User: The target is the bacterial galactitol-specific phosphotransferase enzyme IIB component.

Target sequence: MANEVKILVACGSGVATSTVAQEAVKKILADANIPGKILKGSMSEIPLKQNDVDLILTTTNYRKPLEKPCISVFGLISGINEGKIKQSIIDECHKILGE

Starting binder sequence: SPQKKPIMYLADLYEELASPEVVATLKRENPKLLRILIREGREFIRKARAAPGLDDEDRANIRRMARAWDRLVRLANQ

Co-folded model of the target and the binder:
Amino acid sequence: MANEVKILVACGSGVATSTVAQEAVKKILADANIPGKILKGSMSEIPLKQNDVDLILTTTNYRKPLEKPCISVFGLISGINEGKIKQSIIDECHKILGE
Amino acid sequence: SPQKKPIMYLADLYEELASPEVVATLKRENPKLLRILIREGREFIRKARAAPGLDDEDRANIRRMARAWDRLVRLANQ
């Protein structure tokens, strides 16, 4: 049972998409009262950084198998399916916390 | 390969951006972000094409991204 959720927000390359994704995730955690720690990274860094986190959020689909849960947050950038993506993040964080 | 990953992921991203539903939503809800994404994509393609040491996979991914970027611009101008 974890005391906080360690989350990698992995972005492709681009200041705007990185900023939008990170701020949206931060707001989701705050609004849901989820104790979380956000680590920032590039999509290329996922294999190295996955061992440091509980959950991986990506700005586009990640094609390789991972040891950790991985959710695409493209909809937080595009505005499509935002509610479903937000709920998926919340549900996975609760699972990690043992709730 | 670790050294070639950025162009592949950018091609993936721009292929997702370049759909009628995504562009319509961005035009309505965040048109400034749409303009920035077009500018950033153009600059990356220019830089990627000029890079030394491109192999066939790199060239294929650059073509993917450029085609997606062209579609994105077309949709944005409708």
């Amino acid at each position: 049972m974890a005391n906080e959720v360690k989350i990698l927000v992995a972005c492709g390359s681009g200041v705007a998409t990185s900023t939008v994704a990170q701020e949206a995730v931060k707001k989701i955690l705050a609004d849901a009262n989820i104790p979380g720690k956000i680590l920032k990274g590039s999509m290329s860094e996922i294999p190295l950084k996955q061992n440091d986190v509980d959950l991986i959020l990506t700005t586009t689909n990640y094609r390789k198998p991972l040891e950790k849960p991985c959710i695409s947050v493209f909809g937080l950038i595009s505005g499509i399916n935002e509610g479903k993506i937000k709920q998926s993040i919340i549900d996975e964080c609760h699972k990690i916390l043992g709730e | 390969s670790p050294q070639k990953k950025p162009i592949m992921y950018l091609a993936d991203l721009y292929e997702e951006l370049a759909s009628p539903e995504v562009v319509a939503t961005l035009k309505r809800e965040n048109p400034k972000l749409l303009r920035i994404l077009i500018r950033e994509g153009r600059e990356f393609i220019r830089k990627a094409r000029a890079a030394p040491g491109l192999d066939d996979e790199d060239r294929a991914n650059i073509r993917r991204m450029a085609r997606a970027w062209d579609r994105l611009v077309r949709l944005a101008n409708q």

All structures and outcomes here are computed predictions rather than measurements, so real binding may differ.

What happens if the binder changes from Y to F at position 9?

Expert: The mutant is predicted to bind much more weakly. In the starting design, Y9 on the binder's first helix rests against the target's M43, S44 and Y62. Phenylalanine keeps the ring and lacks only the hydroxyl, yet the mutant cannot be placed reliably on the target. The contacts do not explain so large an effect. The starting design remains the reference, the best design so far.

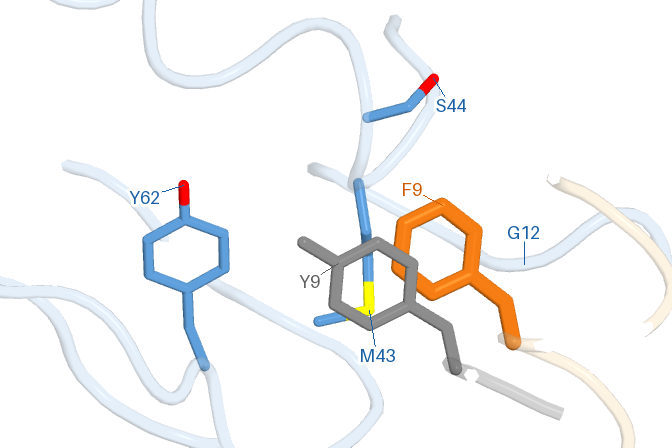
Y to F at position 9, with the old side chain gray, the new one orange, and target residues G12, M43, S44 and Y62 blue. Dashes in these pictures mark polar contacts in a single prediction; the text follows the consensus of the predictions, so the two can differ.

User: What about L to Y at position 17 with L to V at position 33?

Expert: This pair is predicted to impair binding severely, so the reference stays. The binder's L17, on helix 1, touches target F74, while its L33, on helix 3, touches target V20. The mutant has no dependable bound arrangement. A larger ring might crowd the first site, or a shorter side chain might fall short of the second, but the effects cannot be separated.

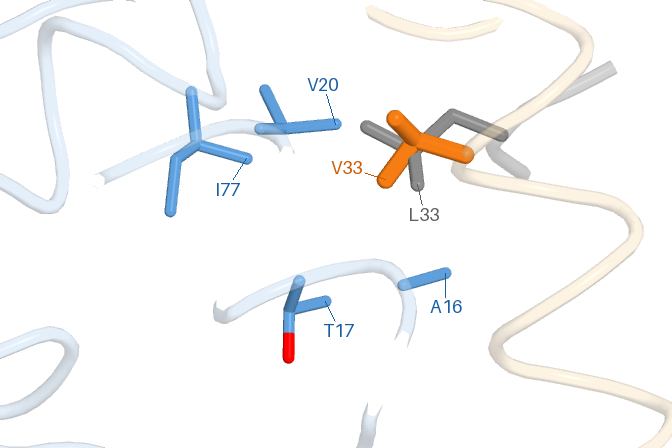
L to V at position 33, beside target A16, T17, V20 and I77.

User: And K to E at position 5?

Expert: This mutant is predicted to bind much more tightly. The binder's K5, on helix 1, lies against target S44. Glutamate keeps that contact and adds a salt bridge to target K64, while binder M8 gains contact with target R63. An acidic side chain probably suits this positively charged stretch better than another lysine. The mutant becomes the reference, carrying E5 forward.

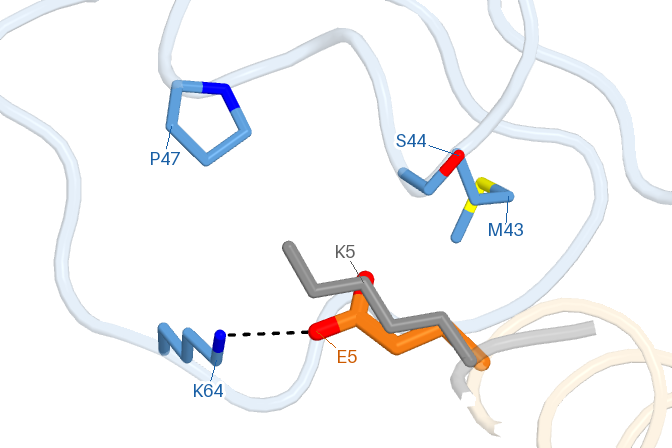
K to E at position 5, near target M43, S44, P47 and K64.

User: How do Y to T at position 9, E to V at position 16 and V to L at position 22 fare together?

Expert: They are predicted to impair binding greatly, and none is kept. In the reference, binder Y9 meets target M43, Y62 and R63, and binder E16 meets target F74. On helix 2, binder V22 nestles among target F74, S78 and I80. The mutant's placement is uncertain, so its contacts are unknown. Losing the aromatic ring or enlarging the valine could each contribute.

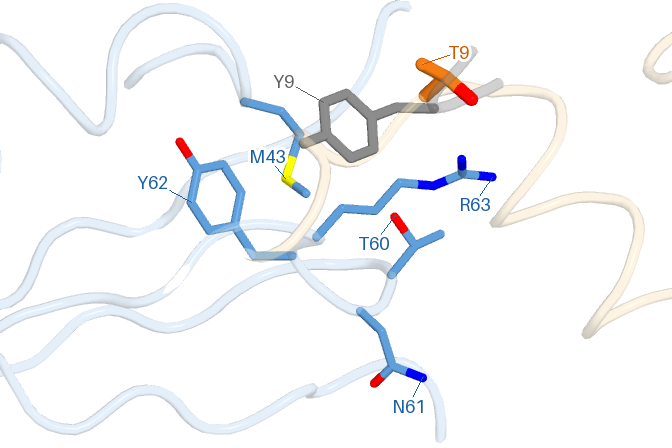
Y to T at position 9, overlaid on the reference pose, with target M43, Y62 and R63.

User: What if Y to F at position 9 comes with E to K at position 29 and R to E at position 39?

Expert: Predicted binding is about the same, and the reference is unchanged. Binder F9 still touches target M43 and Y62, though both it and binder M8 lose target R63. On helix 2, binder E29 only grazes target G79, whereas K29 hydrogen bonds to that backbone and forms a salt bridge with target E82. Position 39 makes no lasting contact either way. Gains may offset losses, and the cost of F9 evidently depends on the surrounding sequence.

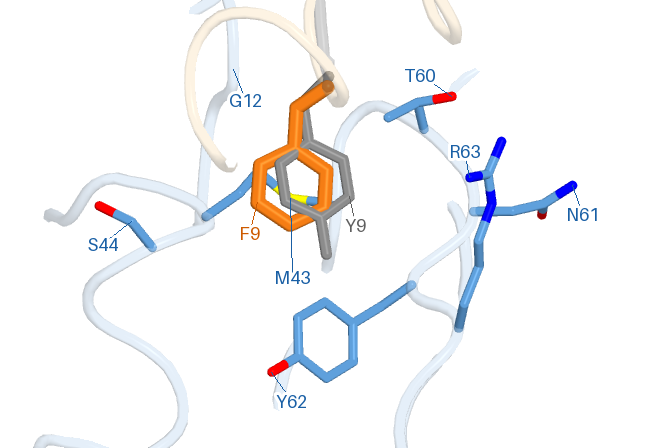
Y to F at position 9, among target M43, S44, Y62 and R63.

User: What does E to M at position 16 do?

Expert: It leaves predicted binding essentially unchanged. The binder's E16, on helix 1, leans on target F74, and methionine reaches target T60 as well. The site appears to accept an uncharged, flexible side chain, but the extra contact brings no clear benefit. The reference keeps E16.

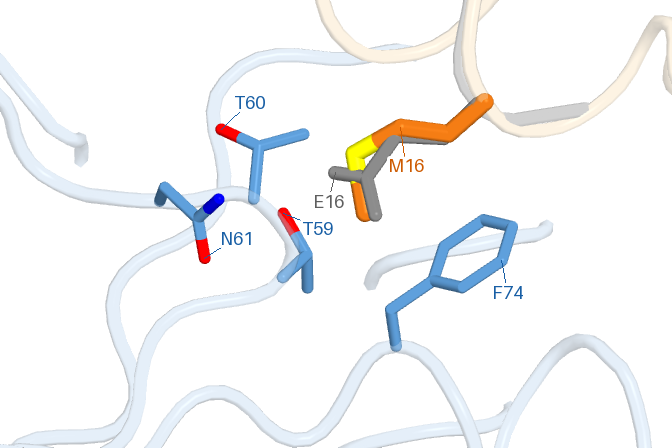
E to M at position 16, next to target T59, T60, N61 and F74.

User: How about E to Y at position 40?

Expert: The binder is predicted to bind far more weakly, so E40 stays. From helix 3, this glutamate touches target G14 and A16 and hydrogen bonds to the A16 backbone. Tyrosine retains only the G14 contact, although binder L33 picks up target A16. A carboxylate is well suited to accepting hydrogen bonds from backbone amides, and a bulky phenol probably cannot take its place.

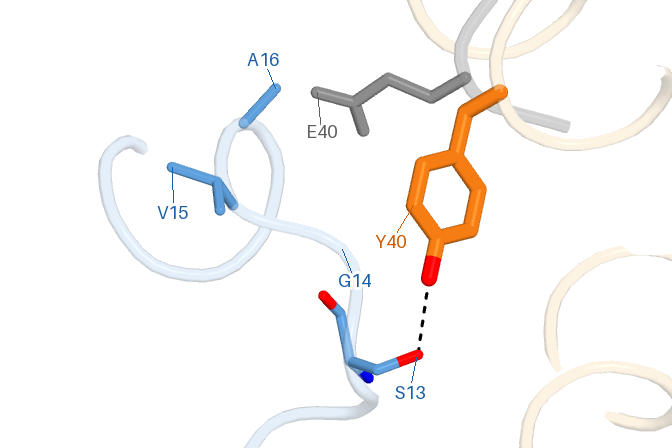
E to Y at position 40, with target S13, G14, V15 and A16.

User: Suppose L to M at position 10 accompanies E to M at position 16?

Expert: Together they are predicted to improve binding. On helix 1, binder M10 touches target S13 just as leucine does, and binder M16 again adds target T60 to its contact with F74. Binder E40 also gains target V15. Since M16 alone is neutral, the benefit seems to need M10, perhaps because its flexible chain settles better against the target loop. Both changes enter the reference.

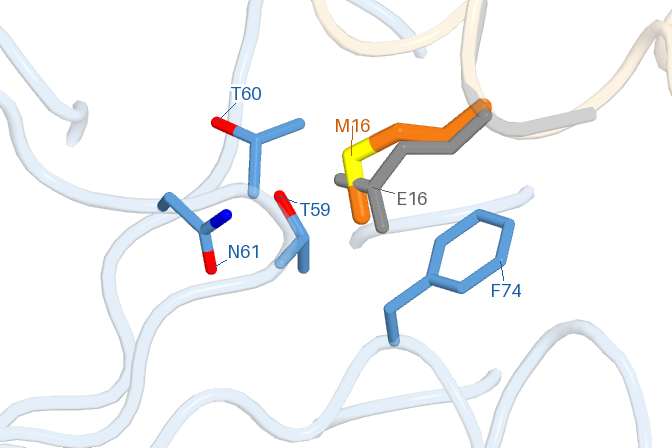
E to M at position 16, shown with target T59, T60, N61 and F74.

User: What follows from L to Y at position 33?

Expert: The mutant is predicted to bind more weakly and is set aside. Binder L33 touches target V20, while tyrosine extends to target A16, T17 and I77 too, hydrogen bonding with T17. However, binder V22 loses target I80. The larger ring may nudge the neighbouring helix out of place, so richer local contacts need not mean a better interface.

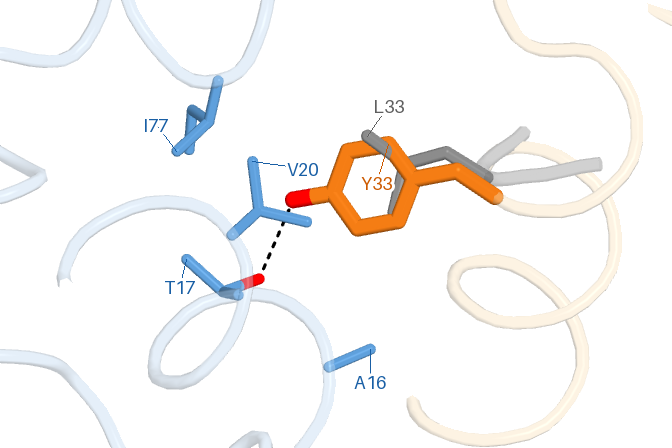
L to Y at position 33, near target A16, T17, V20 and I77.

User: And V to L at position 22 on its own?

Expert: That change is predicted to impair binding sharply, and the reference keeps V22. Leucine preserves the valine's contacts with target F74 and S78 but loses I80. Binder T25 also parts from target G79 and I80, and binder E5 loses a hydrogen bond to target S44. The site seems to fit valine closely, with even one more carbon pushing helix 2 away from the target loop.

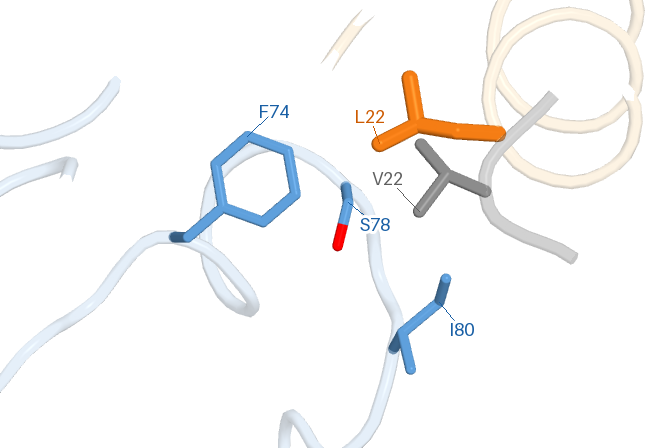
V to L at position 22, beside target F74, S78 and I80.

User: What about M to L at position 16, I to D at position 36 and L to I at position 37?

Expert: This combination is predicted to bind more tightly, and the reference takes on all three changes. Binder L16 keeps the methionine's contacts with target T60 and F74, and binder D36 touches target A16 as isoleucine does. Binder I37 rests against target T17, which L37 scarcely reaches, and binder L33 gains target A16. A closer fit of helix 3 is a plausible reason, though no single change can be credited.

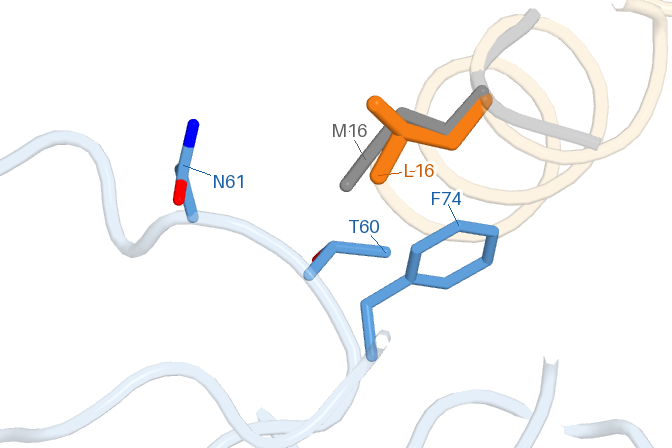
M to L at position 16, with target T60, N61 and F74.

User: How does the binder respond to M to K at position 8, L to E at position 13 and R to K at position 64?

Expert: It is predicted to bind more weakly, leaving the reference as it is. On helix 1, K8 gives up the methionine's contact with target R63. Binder L13 touches target T17, T60 and F74, whereas E13 hydrogen bonds to T17 but loses F74. Binder D12 loses target T60 and its salt bridge to target R63, and binder D36 loses target A16. On helix 4, binder K64 avoids the arginine's closeness to the like-charged target R63, and binder Y9 gains target S44, but the losses apparently outweigh this.

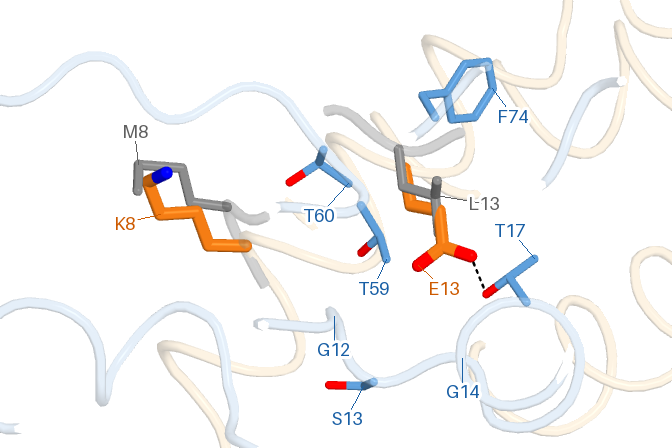
L to E at position 13 and M to K at position 8, with target S13, T17, T60 and F74.

User: What if V to L at position 22 is paired with L to F at position 33?

Expert: The pair is predicted to impair binding heavily and is not retained. Binder F33 adds target T17 and I77 to the leucine's A16 and V20, but binder L22 again misses target I80, as does binder E21. Contacts along helix 1 shift too: binder Y9 gains a hydrogen bond to the target R63 backbone, while binder E5 loses its bond to target S44. The ring does not appear to compensate for L22.

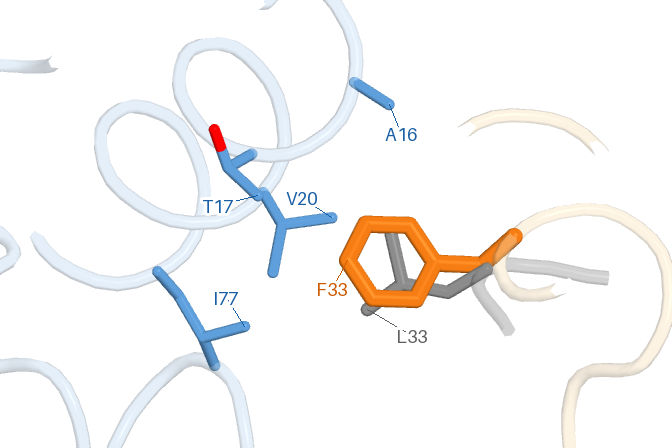
L to F at position 33, among target A16, T17, V20 and I77.

User: What comes of M to D at position 10, V to D at position 22 and L to Y at position 26?

Expert: The mutant is predicted to bind much more weakly, so the reference holds. There, binder M10 lies along target S13 and G14, binder V22 sits by target F74, S78 and I80, and binder L26 touches target S78. No trustworthy complex emerges for the mutant. Burying an aspartate beside hydrophobic residues is probably costly, though any of the changes could be responsible.

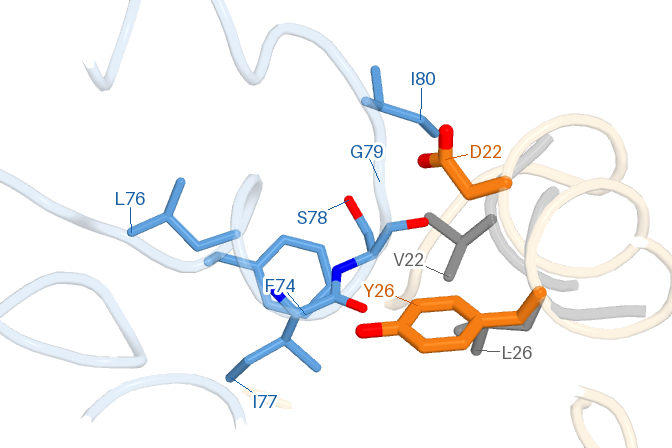
L to Y at position 26 and V to D at position 22, overlaid on the reference pose, with target F74, S78 and I80.

User: And T to V at position 25 with E to V at position 40?

Expert: These changes are predicted to impair binding drastically, and neither is kept. In the reference, binder T25 touches target G79 and I80, and binder E40 hydrogen bonds to the backbone of target V15 and A16. Where the mutant sits is unclear. A valine side chain cannot make those bonds, which fits the result for tyrosine at position 40, but V25 may also matter.

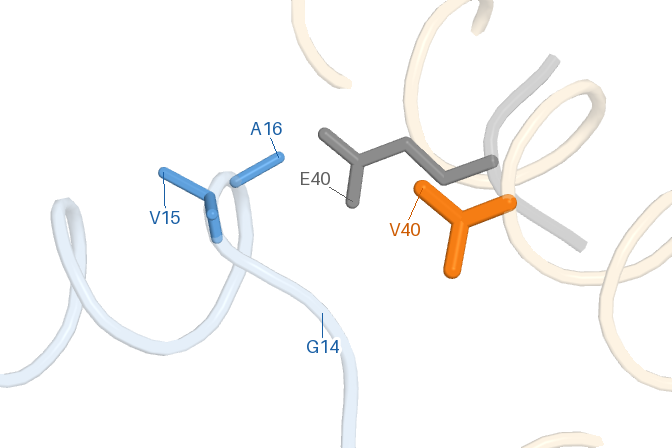
E to V at position 40, next to target G14, V15 and A16.

User: How about E to W at position 21 and L to N at position 26?

Expert: With both changes on helix 2, the binder is predicted to bind far more weakly, and the reference stands. Binder W21 adds target G79 to the glutamate's contact with I80, but binder N26 gives up the leucine's contact with target S78 and only brushes I77. Binder T25 loses target G79, and helix 1 trades some contacts for others. Either the bulky tryptophan or the short, polar asparagine might unsettle the fit.

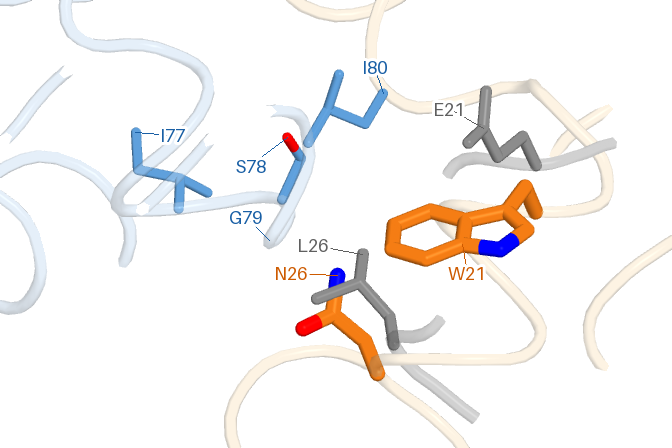
E to W at position 21 and L to N at position 26, near target I77, S78, G79 and I80.

User: What does T to S at position 25 do?

Expert: The mutant is predicted to bind about as tightly as the reference, which keeps T25. Serine retains the threonine's contact with target I80, loses G79 and hydrogen bonds to the target S78 backbone, while binder L26 loses its contact with that residue. The new bond may roughly balance the lost packing.

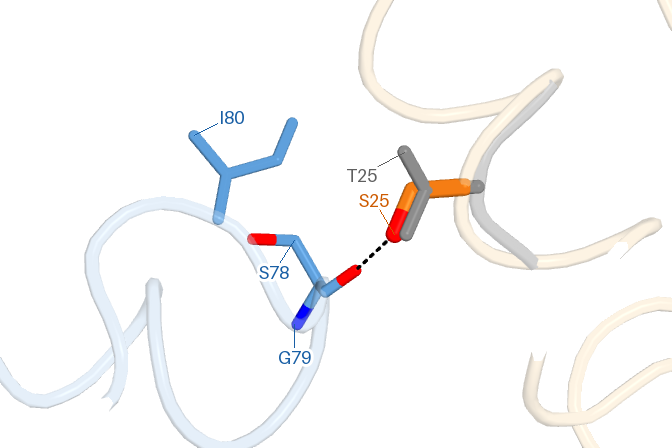
T to S at position 25, beside target S78, G79 and I80.

User: Which design is best overall?

Expert: It is the current reference, which is predicted to bind much more tightly than the start and has a confidently modelled interface. It carries K to E at position 5, L to M at position 10, E to L at position 16, I to D at position 36 and L to I at position 37.

Final sequence: SPQKEPIMYMADLYELLASPEVVATLKRENPKLLRDIIREGREFIRKARAAPGLDDEDRANIRRMARAWDRLVRLANQ

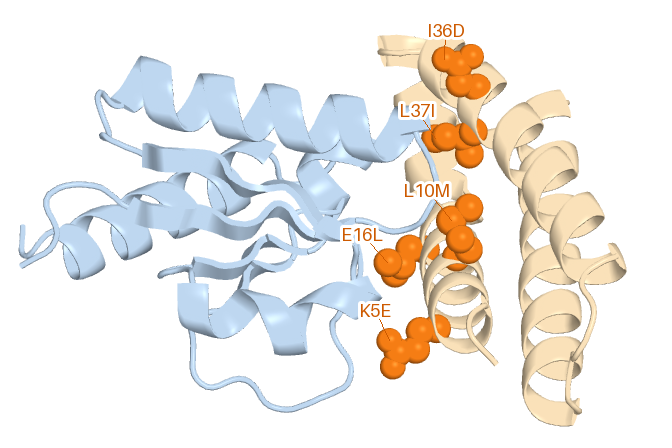
The whole final complex, with the target pale blue, the binder pale orange and side chains that differ from the start as orange spheres.

User: What does this target want from a binder?

Expert: The predictions favor hydrophobic packing flanked by well-placed acidic groups. Binder L13, L16, L17 and V22 surround target F74, with compact valine preferred at position 22. Binder E5 suits the region of target S44 and K64, binder D12 pairs with target R63, and binder E40 engages the backbone of target V15 and A16.

They also favor an aromatic ring at binder position 9, most reliably tyrosine, and leucine at position 33 and probably 26. M10, L16, D36 and I37 are supported only in combinations. Position 16 accepts several side chains, and position 25 takes threonine or serine.

The changes to avoid are enlarging binder V22, replacing the carboxylate of E40, restoring lysine at position 5 and putting a ring at position 33. Polar replacements at positions 13, 22 and 26 also look unfavorable, though each appears only alongside other changes.